The starting design is a 121-residue nanobody modelled against a largely helical face of a PEP-utilising enzyme mobile domain-containing protein from Actinomycetota. All structures and effects described here are predictions from a structural model, plausible but not verified by experiment.

Target sequence: MSAVLGSGTTVFTNPPVTGIWRMLNTPDDVLSLMDESAEGVVAGVKDAGATFLAPIFDELTAVVCFSGTPMSHIGIVSREYRVPCIMATTLDPVPADGDMVEVNCSETIGTVTGLK

Starting nanobody sequence: EVQLVESGGGLVQPGRSLTLSCAASGFTFSDYVTTWYRQAPGKQRELVAFIIGDGTIYADSVKGRFTISRDNAKNSIYLQMNSLRPEDTALYYCAARVTRRYRELGQASYWGQGTQVTVSS

Backbone model:
């Protein structure tokens, strides 16, 4: 069944989206994902200033960032590409790579829900 | 046919410099994310430098010593390696990965065969 894992600040409002969770914390994580496909991926990111997501950013289903604000680099780029994004997110637990999640940005507080 | 050919490797003394180059044929580097990797015997391949657009990223072990650059007119990328250390000894690979907007033009990634860099007294 589904369970809400946590929440953060919505960058801009969007209907809920669903995708496969992947942690992208280093440039090599992004390069590895490019060898596969970023389509359908919900990216978990620690560094709100990370620029290494650029090659795949517009392909992502959503971005969930554990730091920063909507005015951080990740927030600005997500709005520009219109990719759903939650900033300053706290999750407990953090999903494992490959888990299905829902990212709900329909309100000012965005939520991440684990799916089965 | 897509090819990446690395060159410029060799044997050098510690503290010296080398410039590696990677020439591409069959595609345009500006449409790709390009990287330098290295692999020492018995170790995993590691990312050295990464370039996309005007942005560059370096491994911590080479920051301040190595510089990646791209010349779109020559369809080539370069790795300037200064203040070389014995720990930099490795086979250096060039790789290119297609961005989403150009995926229909070719394969997702291409790799060179590598050029050896040996730093020894």

Numbering is sequential along each chain, without an antibody scheme, and residues belong to the binder unless marked as the target's. Val33 and Thr35 of CDR1, framework Leu47, and Phe50, Ile52 and Ile57 of CDR2 cover a hydrophobic patch formed by target Pro27, Leu31, Met34, Phe52 and Pro55. In CDR3, Arg97 lies across target Leu31 and Met34, hydrogen-bonds to the backbone of the former and forms a salt bridge with target Asp35, while Arg100 rests against target Glu59. This design is the initial reference, and mutations carry forward only when a variant becomes the new reference.

Round 1 changes Arg97 to Tyr and Ala108 to Pro, and the predicted effect is to reduce binding. The variant has no reliable pose, so its contacts are unknown. It gives up the charge that pairs with target Asp35 and stiffens CDR3 where alanine grazes target Met34, and either change could be responsible.

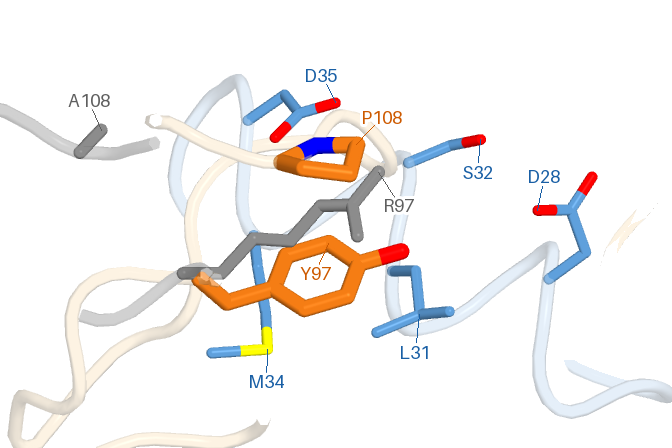
Arg97 to Tyr and Ala108 to Pro, overlaid on the earlier pose near target Leu31, Met34 and Asp35, with old side chains gray, new ones orange and target residues blue. Throughout, dashed lines are the polar contacts of just the one model drawn; the description keeps to bonds found in a majority of the models.

When Val33 to Met and Arg100 to Glu are introduced in round 2, modelled binding is greatly weakened. The binder cannot be placed with confidence. Methionine may be too long for the space valine fills against target Met34 and Pro55, and glutamate may be repelled by target Glu59, but the two effects cannot be separated.

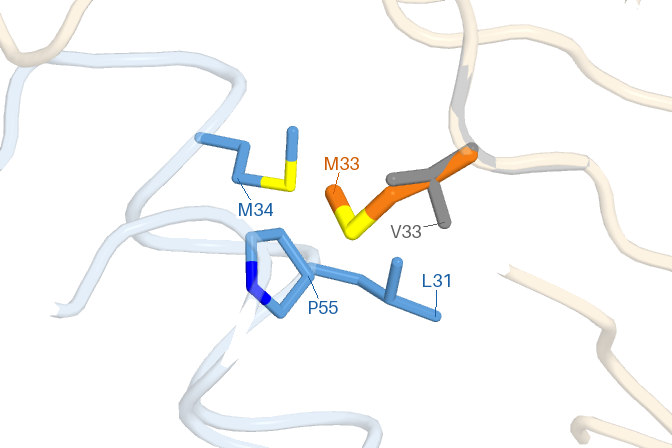
Val33 to Met, overlaid on the earlier pose beside target Leu31, Met34 and Pro55.

Round 3 combines Ile52 to Tyr with Arg97 to Tyr, and there is reason to expect stronger binding. Tyr52 keeps the contact with target Pro55 and extends to target Ala54. Tyr97 trades the polar bonds of arginine for packing across target Leu31, Met34 and Asp35, and Ala108 also settles against that aspartate. Broad rings plausibly suit this mostly nonpolar surface, although neither mutation can be credited alone. The variant becomes the reference.

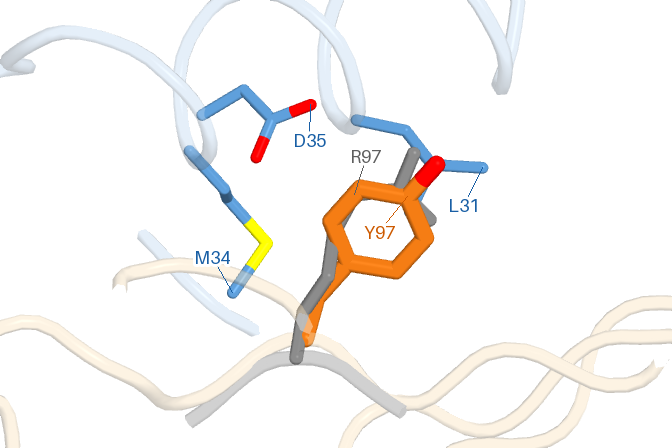
Arg97 to Tyr with target Leu31, Met34 and Asp35.

In round 4, Tyr97 to Val is predicted to be a strongly affinity-reducing change. No dependable pose emerges. A short, branched side chain probably cannot span target Leu31, Met34 and Asp35 as the ring does.

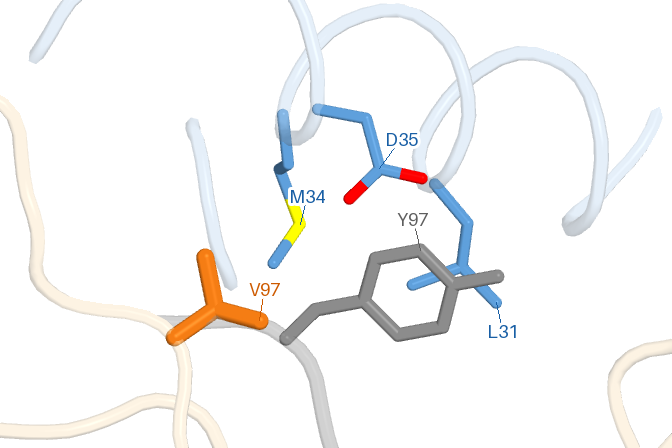
Tyr97 to Val with target Leu31, Met34 and Asp35.

Under Val33 to Ile and Arg100 to His, in round 5, computed affinity goes down. Ile33 touches the same residues as valine, target Leu31, Met34 and Pro55. In the reference, Arg100 hydrogen-bonds to target Ser37 and Glu59 and forms a salt bridge with target Glu39, whereas His100 only leans on target Glu59. Leu47 also loses target Leu31. The missing polar bonds are a likely cause, though the added bulk at position 33 may contribute.

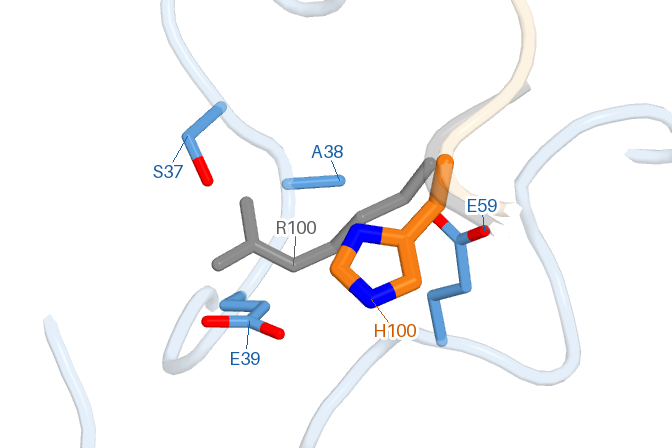
Arg100 to His with target Ser37, Glu39 and Glu59.

After Ile57 to Met and Tyr97 to Phe in round 6, the modelled interface is plausibly far less stable. The pose is too uncertain to read. Phenylalanine removes only a hydroxyl from the ring beside target Leu31, Met34 and Asp35, while methionine puts a flexible chain where isoleucine meets target Pro27 and Phe52. Preserving hydrophobic character at both sites is apparently not enough.

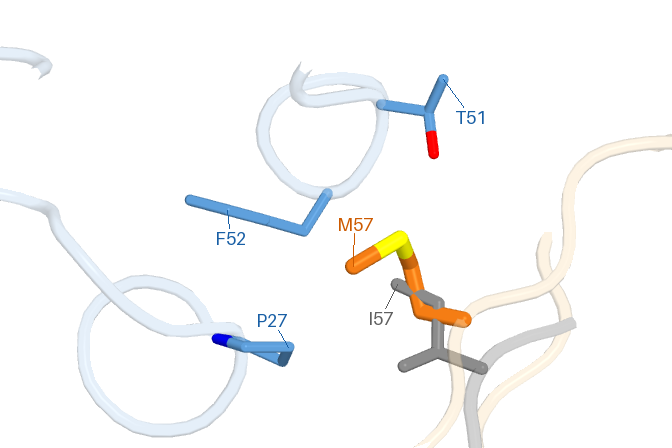
Ile57 to Met with target Pro27, Thr51 and Phe52.

What Gly55 to Ile does in round 7 is boost predicted binding. Glycine makes no lasting contact, whereas isoleucine reaches target Thr51, probably extending the packed surface of CDR2. The mutation joins the reference.

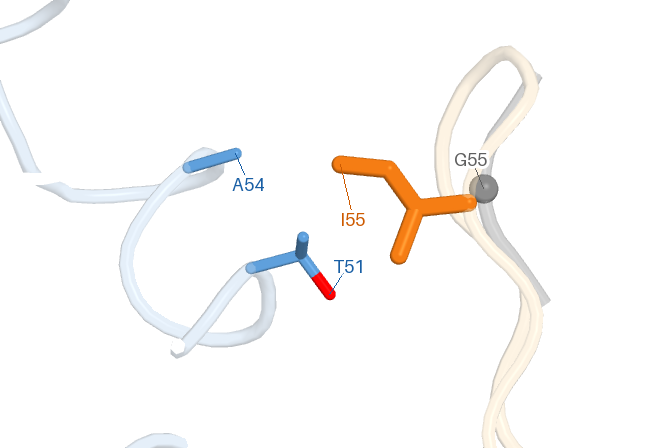
Gly55 to Ile with target Thr51 and Ala54.

When round 8 introduces Tyr32 to Asn and Glu104 to Ser, computed binding improves. Neither position contacts the target steadily before or after, so the contacts do not explain the gain. Removing a negative charge near an acidic target is one possibility. Both mutations are carried forward.

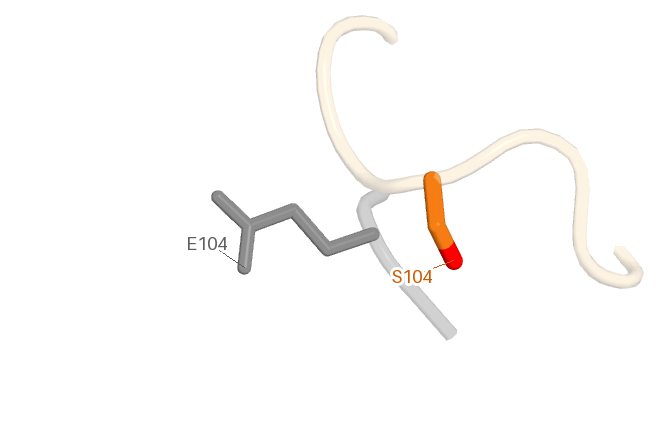
Glu104 to Ser, with no target residue near enough to be drawn.

Round 9 pairs Tyr97 to Asp with Thr99 to His, and much weaker binding is to be expected. Asp97 still touches target Leu31 but loses target Met34 and brings a like charge close to target Asp35. Leu47 loses target Leu31, and Ser109 loses a hydrogen bond to target Asp35. Where threonine only brushes target Met34, His99 packs against it and hydrogen-bonds to target Glu59 and the backbone of target Pro55. Arg101 also gains salt bridges with target Asp58 and Glu59. The lost ring and the charge repulsion seem to outweigh these additions.

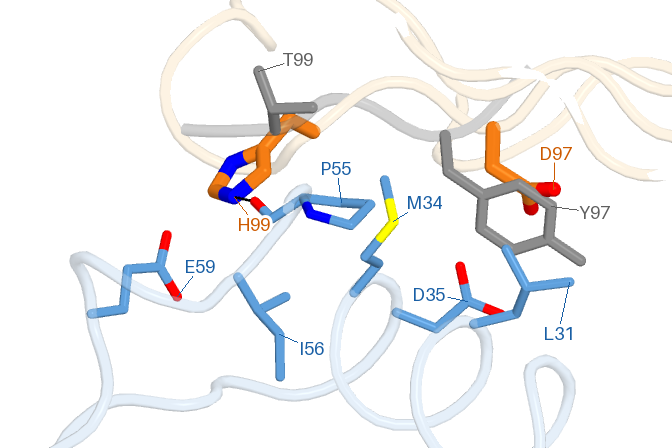
Tyr97 to Asp and Thr99 to His with target Leu31, Met34, Asp35, Pro55 and Glu59.

In round 10, Phe50 to Ser with Ser109 to His is a sharply affinity-reducing change in the model. No convincing pose is found. Phe50 lies among target Pro27, Leu31, Phe52 and Pro55, where a small polar residue would probably leave a cavity. Replacing Ser109, which bonds to target Asp35, may add to the cost.

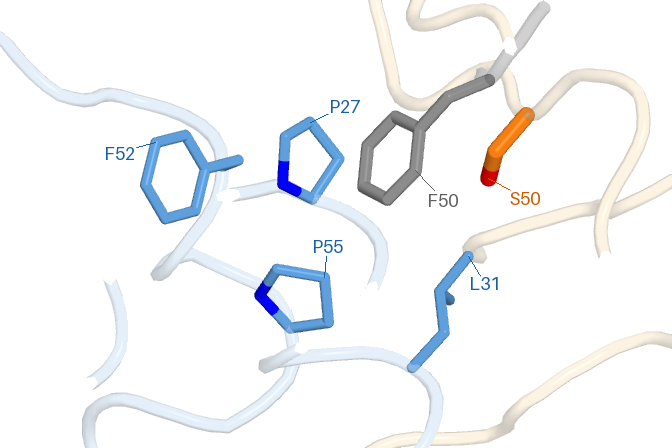
Phe50 to Ser with target Pro27, Leu31, Phe52 and Pro55.

Under Ile57 to Met and Tyr97 to Gln, in round 11, predicted affinity falls steeply. Met57 retains the contacts with target Pro27 and Phe52. Gln97 reaches target Leu31 and Met34 but no longer target Asp35, and Leu47 parts from target Leu31. A new hydrogen bond from Arg103 to the backbone of target Met34 does not compensate. The contacts point to position 97, but methionine, also present in round 6, may share the blame.

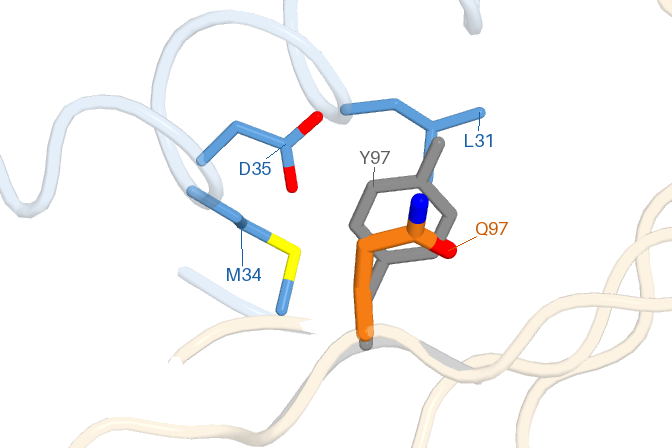
Tyr97 to Gln with target Leu31, Met34 and Asp35.

After Ile57 to Asn in round 12, the computed interface is plausibly less stable. Asparagine keeps target Pro27 but loses target Phe52, while Arg103 again bonds to the backbone of target Met34. A polar amide is probably a poorer partner than isoleucine for the target's aromatic ring.

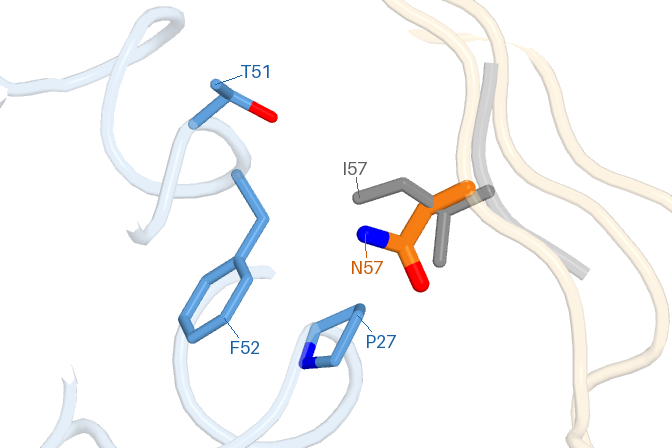
Ile57 to Asn with target Pro27, Thr51 and Phe52.

Round 13 changes Val98 to Pro and Ala108 to Lys, and the effect is to boost predicted binding. Pro98, like valine, only skims target Met34. Lys108 keeps the packing against target Asp35 and adds a hydrogen bond to its backbone. Elsewhere, the Ser109 backbone bonds to the same aspartate, framework Tyr37 bonds to target Asp28, and Arg103 meets target Met34. Lysine suits these acidic surroundings, and proline may steady the loop. Both enter the reference.

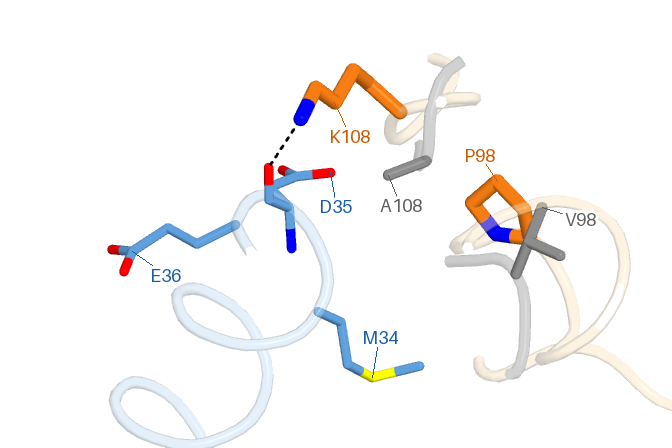
Ala108 to Lys and Val98 to Pro with target Met34, Asp35 and Glu36.

When Lys108 to Asp is introduced in round 14, modelled binding is weakened. Aspartate loses both the hydrogen bond and the packing at target Asp35, although Val33 gains target Leu31. Since Pro98 is still present, the lysine appears to be preferred in its own right, for its reach, its charge or both.

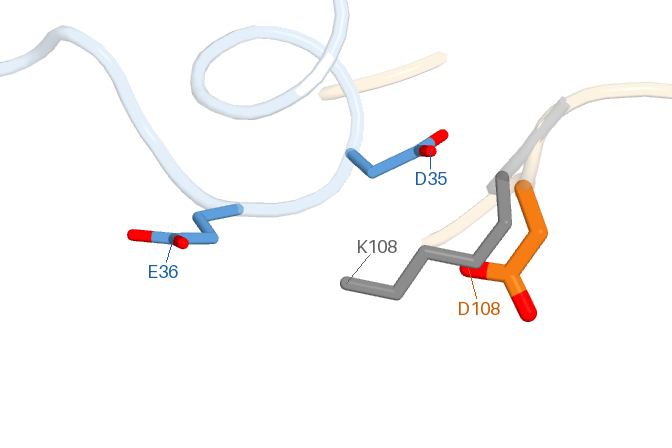
Lys108 to Asp with target Asp35 and Glu36.

For Ser109 to His, in round 15, there is reason to expect weaker binding. Serine holds target Asp35 through both backbone and side chain. Histidine packs and bonds there but lacks the backbone bond, and Tyr97 loses touch with the aspartate, suggesting that the larger residue disturbs the local fit.

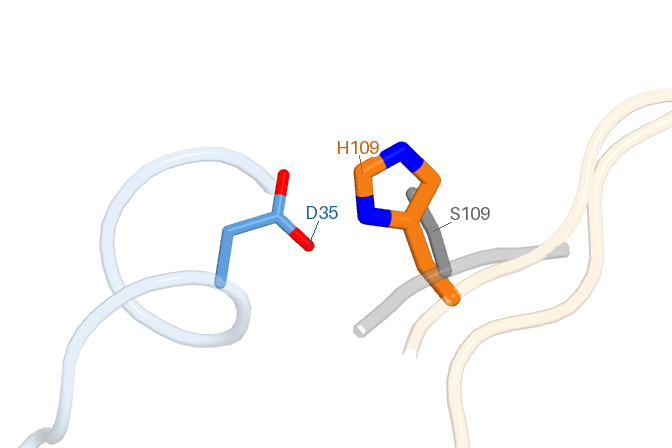
Ser109 to His with target Asp35.

In round 16, Ser109 to Gly is computed to be an affinity-reducing change. The backbone bond to target Asp35 survives, but the hydroxyl bond is gone and Lys108 no longer packs there. Serine seems to be favored over both replacements because it supplies both kinds of bond.

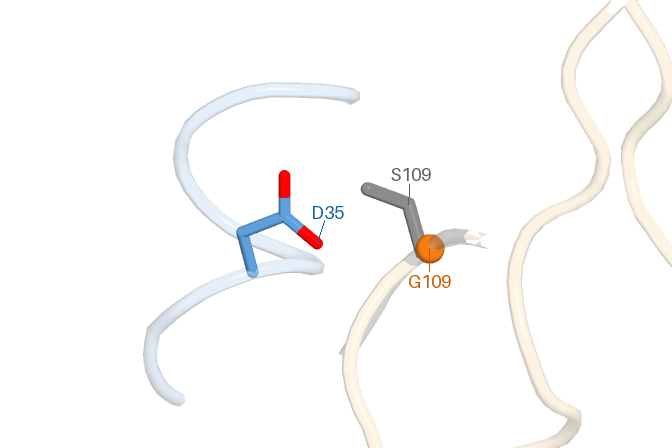
Ser109 to Gly with target Asp35.

Under Ile57 to His and Arg100 to Asp, in round 17, expected affinity goes down. His57 keeps target Pro27 and Phe52 and adds a hydrogen bond to target Thr51. Arg100 in this reference pairs with target Asp58 and rests on target Glu59, and Asp100 does neither. Arg103 gains contacts with target Met34 and Glu59, but Tyr37 loses target Asp28 and Phe50 loses target Pro55. Charge reversal beside the target's acids is a plausible cause, though it is not tested alone.

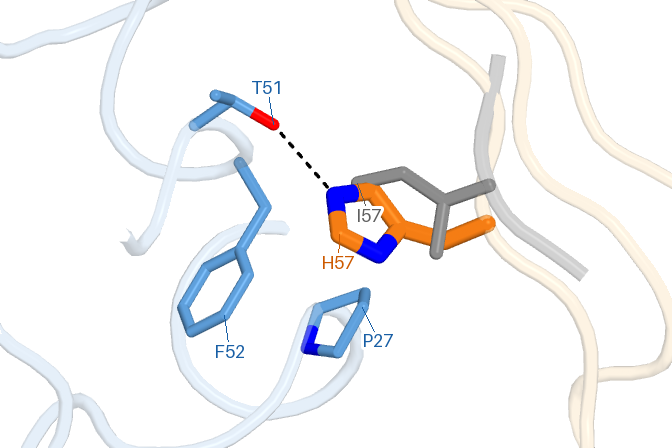
Ile57 to His with target Pro27, Thr51 and Phe52.

After Gly53 to Arg in round 18, the modelled interface is plausibly about as stable as before. Glycine has no persistent contact and arginine merely grazes target Tyr81, which suggests a peripheral position. The reference keeps glycine.

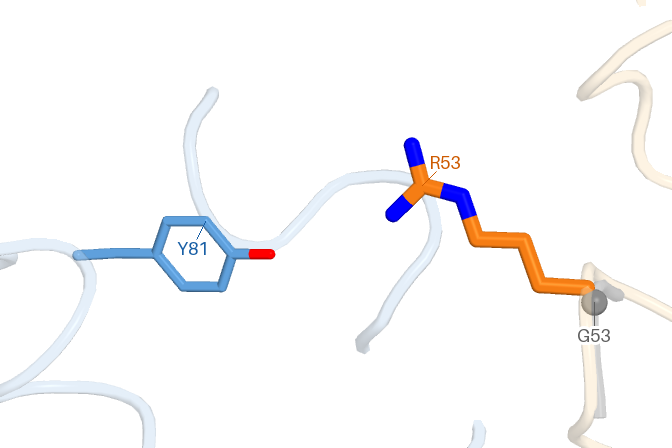
Gly53 to Arg with target Tyr81.

What Tyr52 to Arg does in round 19 is reduce predicted binding severely. The variant has no trustworthy pose. A flexible, charged side chain is probably a poor substitute for a ring lying on the nonpolar target Ala54 and Pro55.

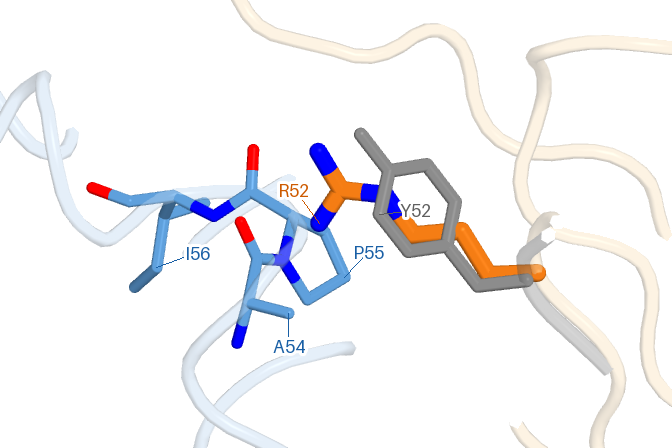
Tyr52 to Arg, overlaid on the earlier pose beside target Ala54, Pro55 and Ile56.

The best design overall is the reference from round 13, carrying Tyr32 to Asn, Ile52 to Tyr, Gly55 to Ile, Arg97 to Tyr, Val98 to Pro, Glu104 to Ser and Ala108 to Lys. Its interface is modelled with confidence, and it is predicted to bind far better than the starting design.

Final nanobody sequence: EVQLVESGGGLVQPGRSLTLSCAASGFTFSDNVTTWYRQAPGKQRELVAFIYGDITIYADSVKGRFTISRDNAKNSIYLQMNSLRPEDTALYYCAAYPTRRYRSLGQKSYWGQGTQVTVSS

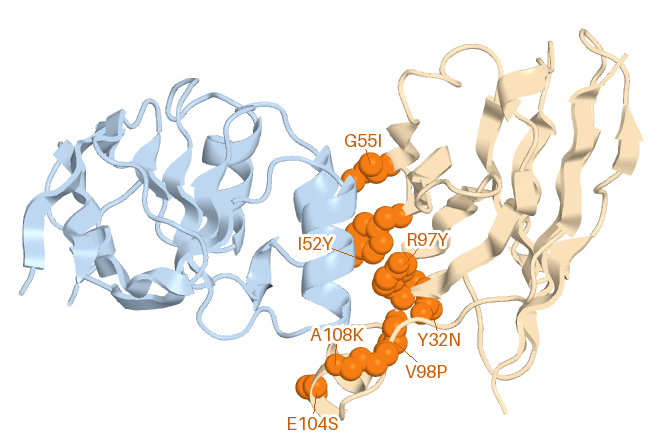
The final complex, with the target pale blue, the binder pale orange and side chains that differ from the start as orange spheres.

The predictions favor a binder that covers this target's hydrophobic patch with aromatic and branched side chains. Phe50 lies over target Pro27, Leu31 and Pro55, Tyr52 over target Ala54 and Pro55, and Tyr97 across target Leu31, Met34 and Asp35. Ile55 meets target Thr51 and Ile57 meets target Pro27 and Phe52, with Val33, Thr35 and Leu47 completing the surface. Along the acidic rim, the predictions favor positive charges and hydrogen-bond donors: Arg100 and Arg103 at target Asp58 and Glu59, Lys108 and Ser109 at target Asp35, and Tyr37 at target Asp28. They disfavor designs with acidic residues at binder positions 97, 100 or 108, small side chains at 50 or 97, arginine at 52, asparagine at 57, or histidine or glycine at 109.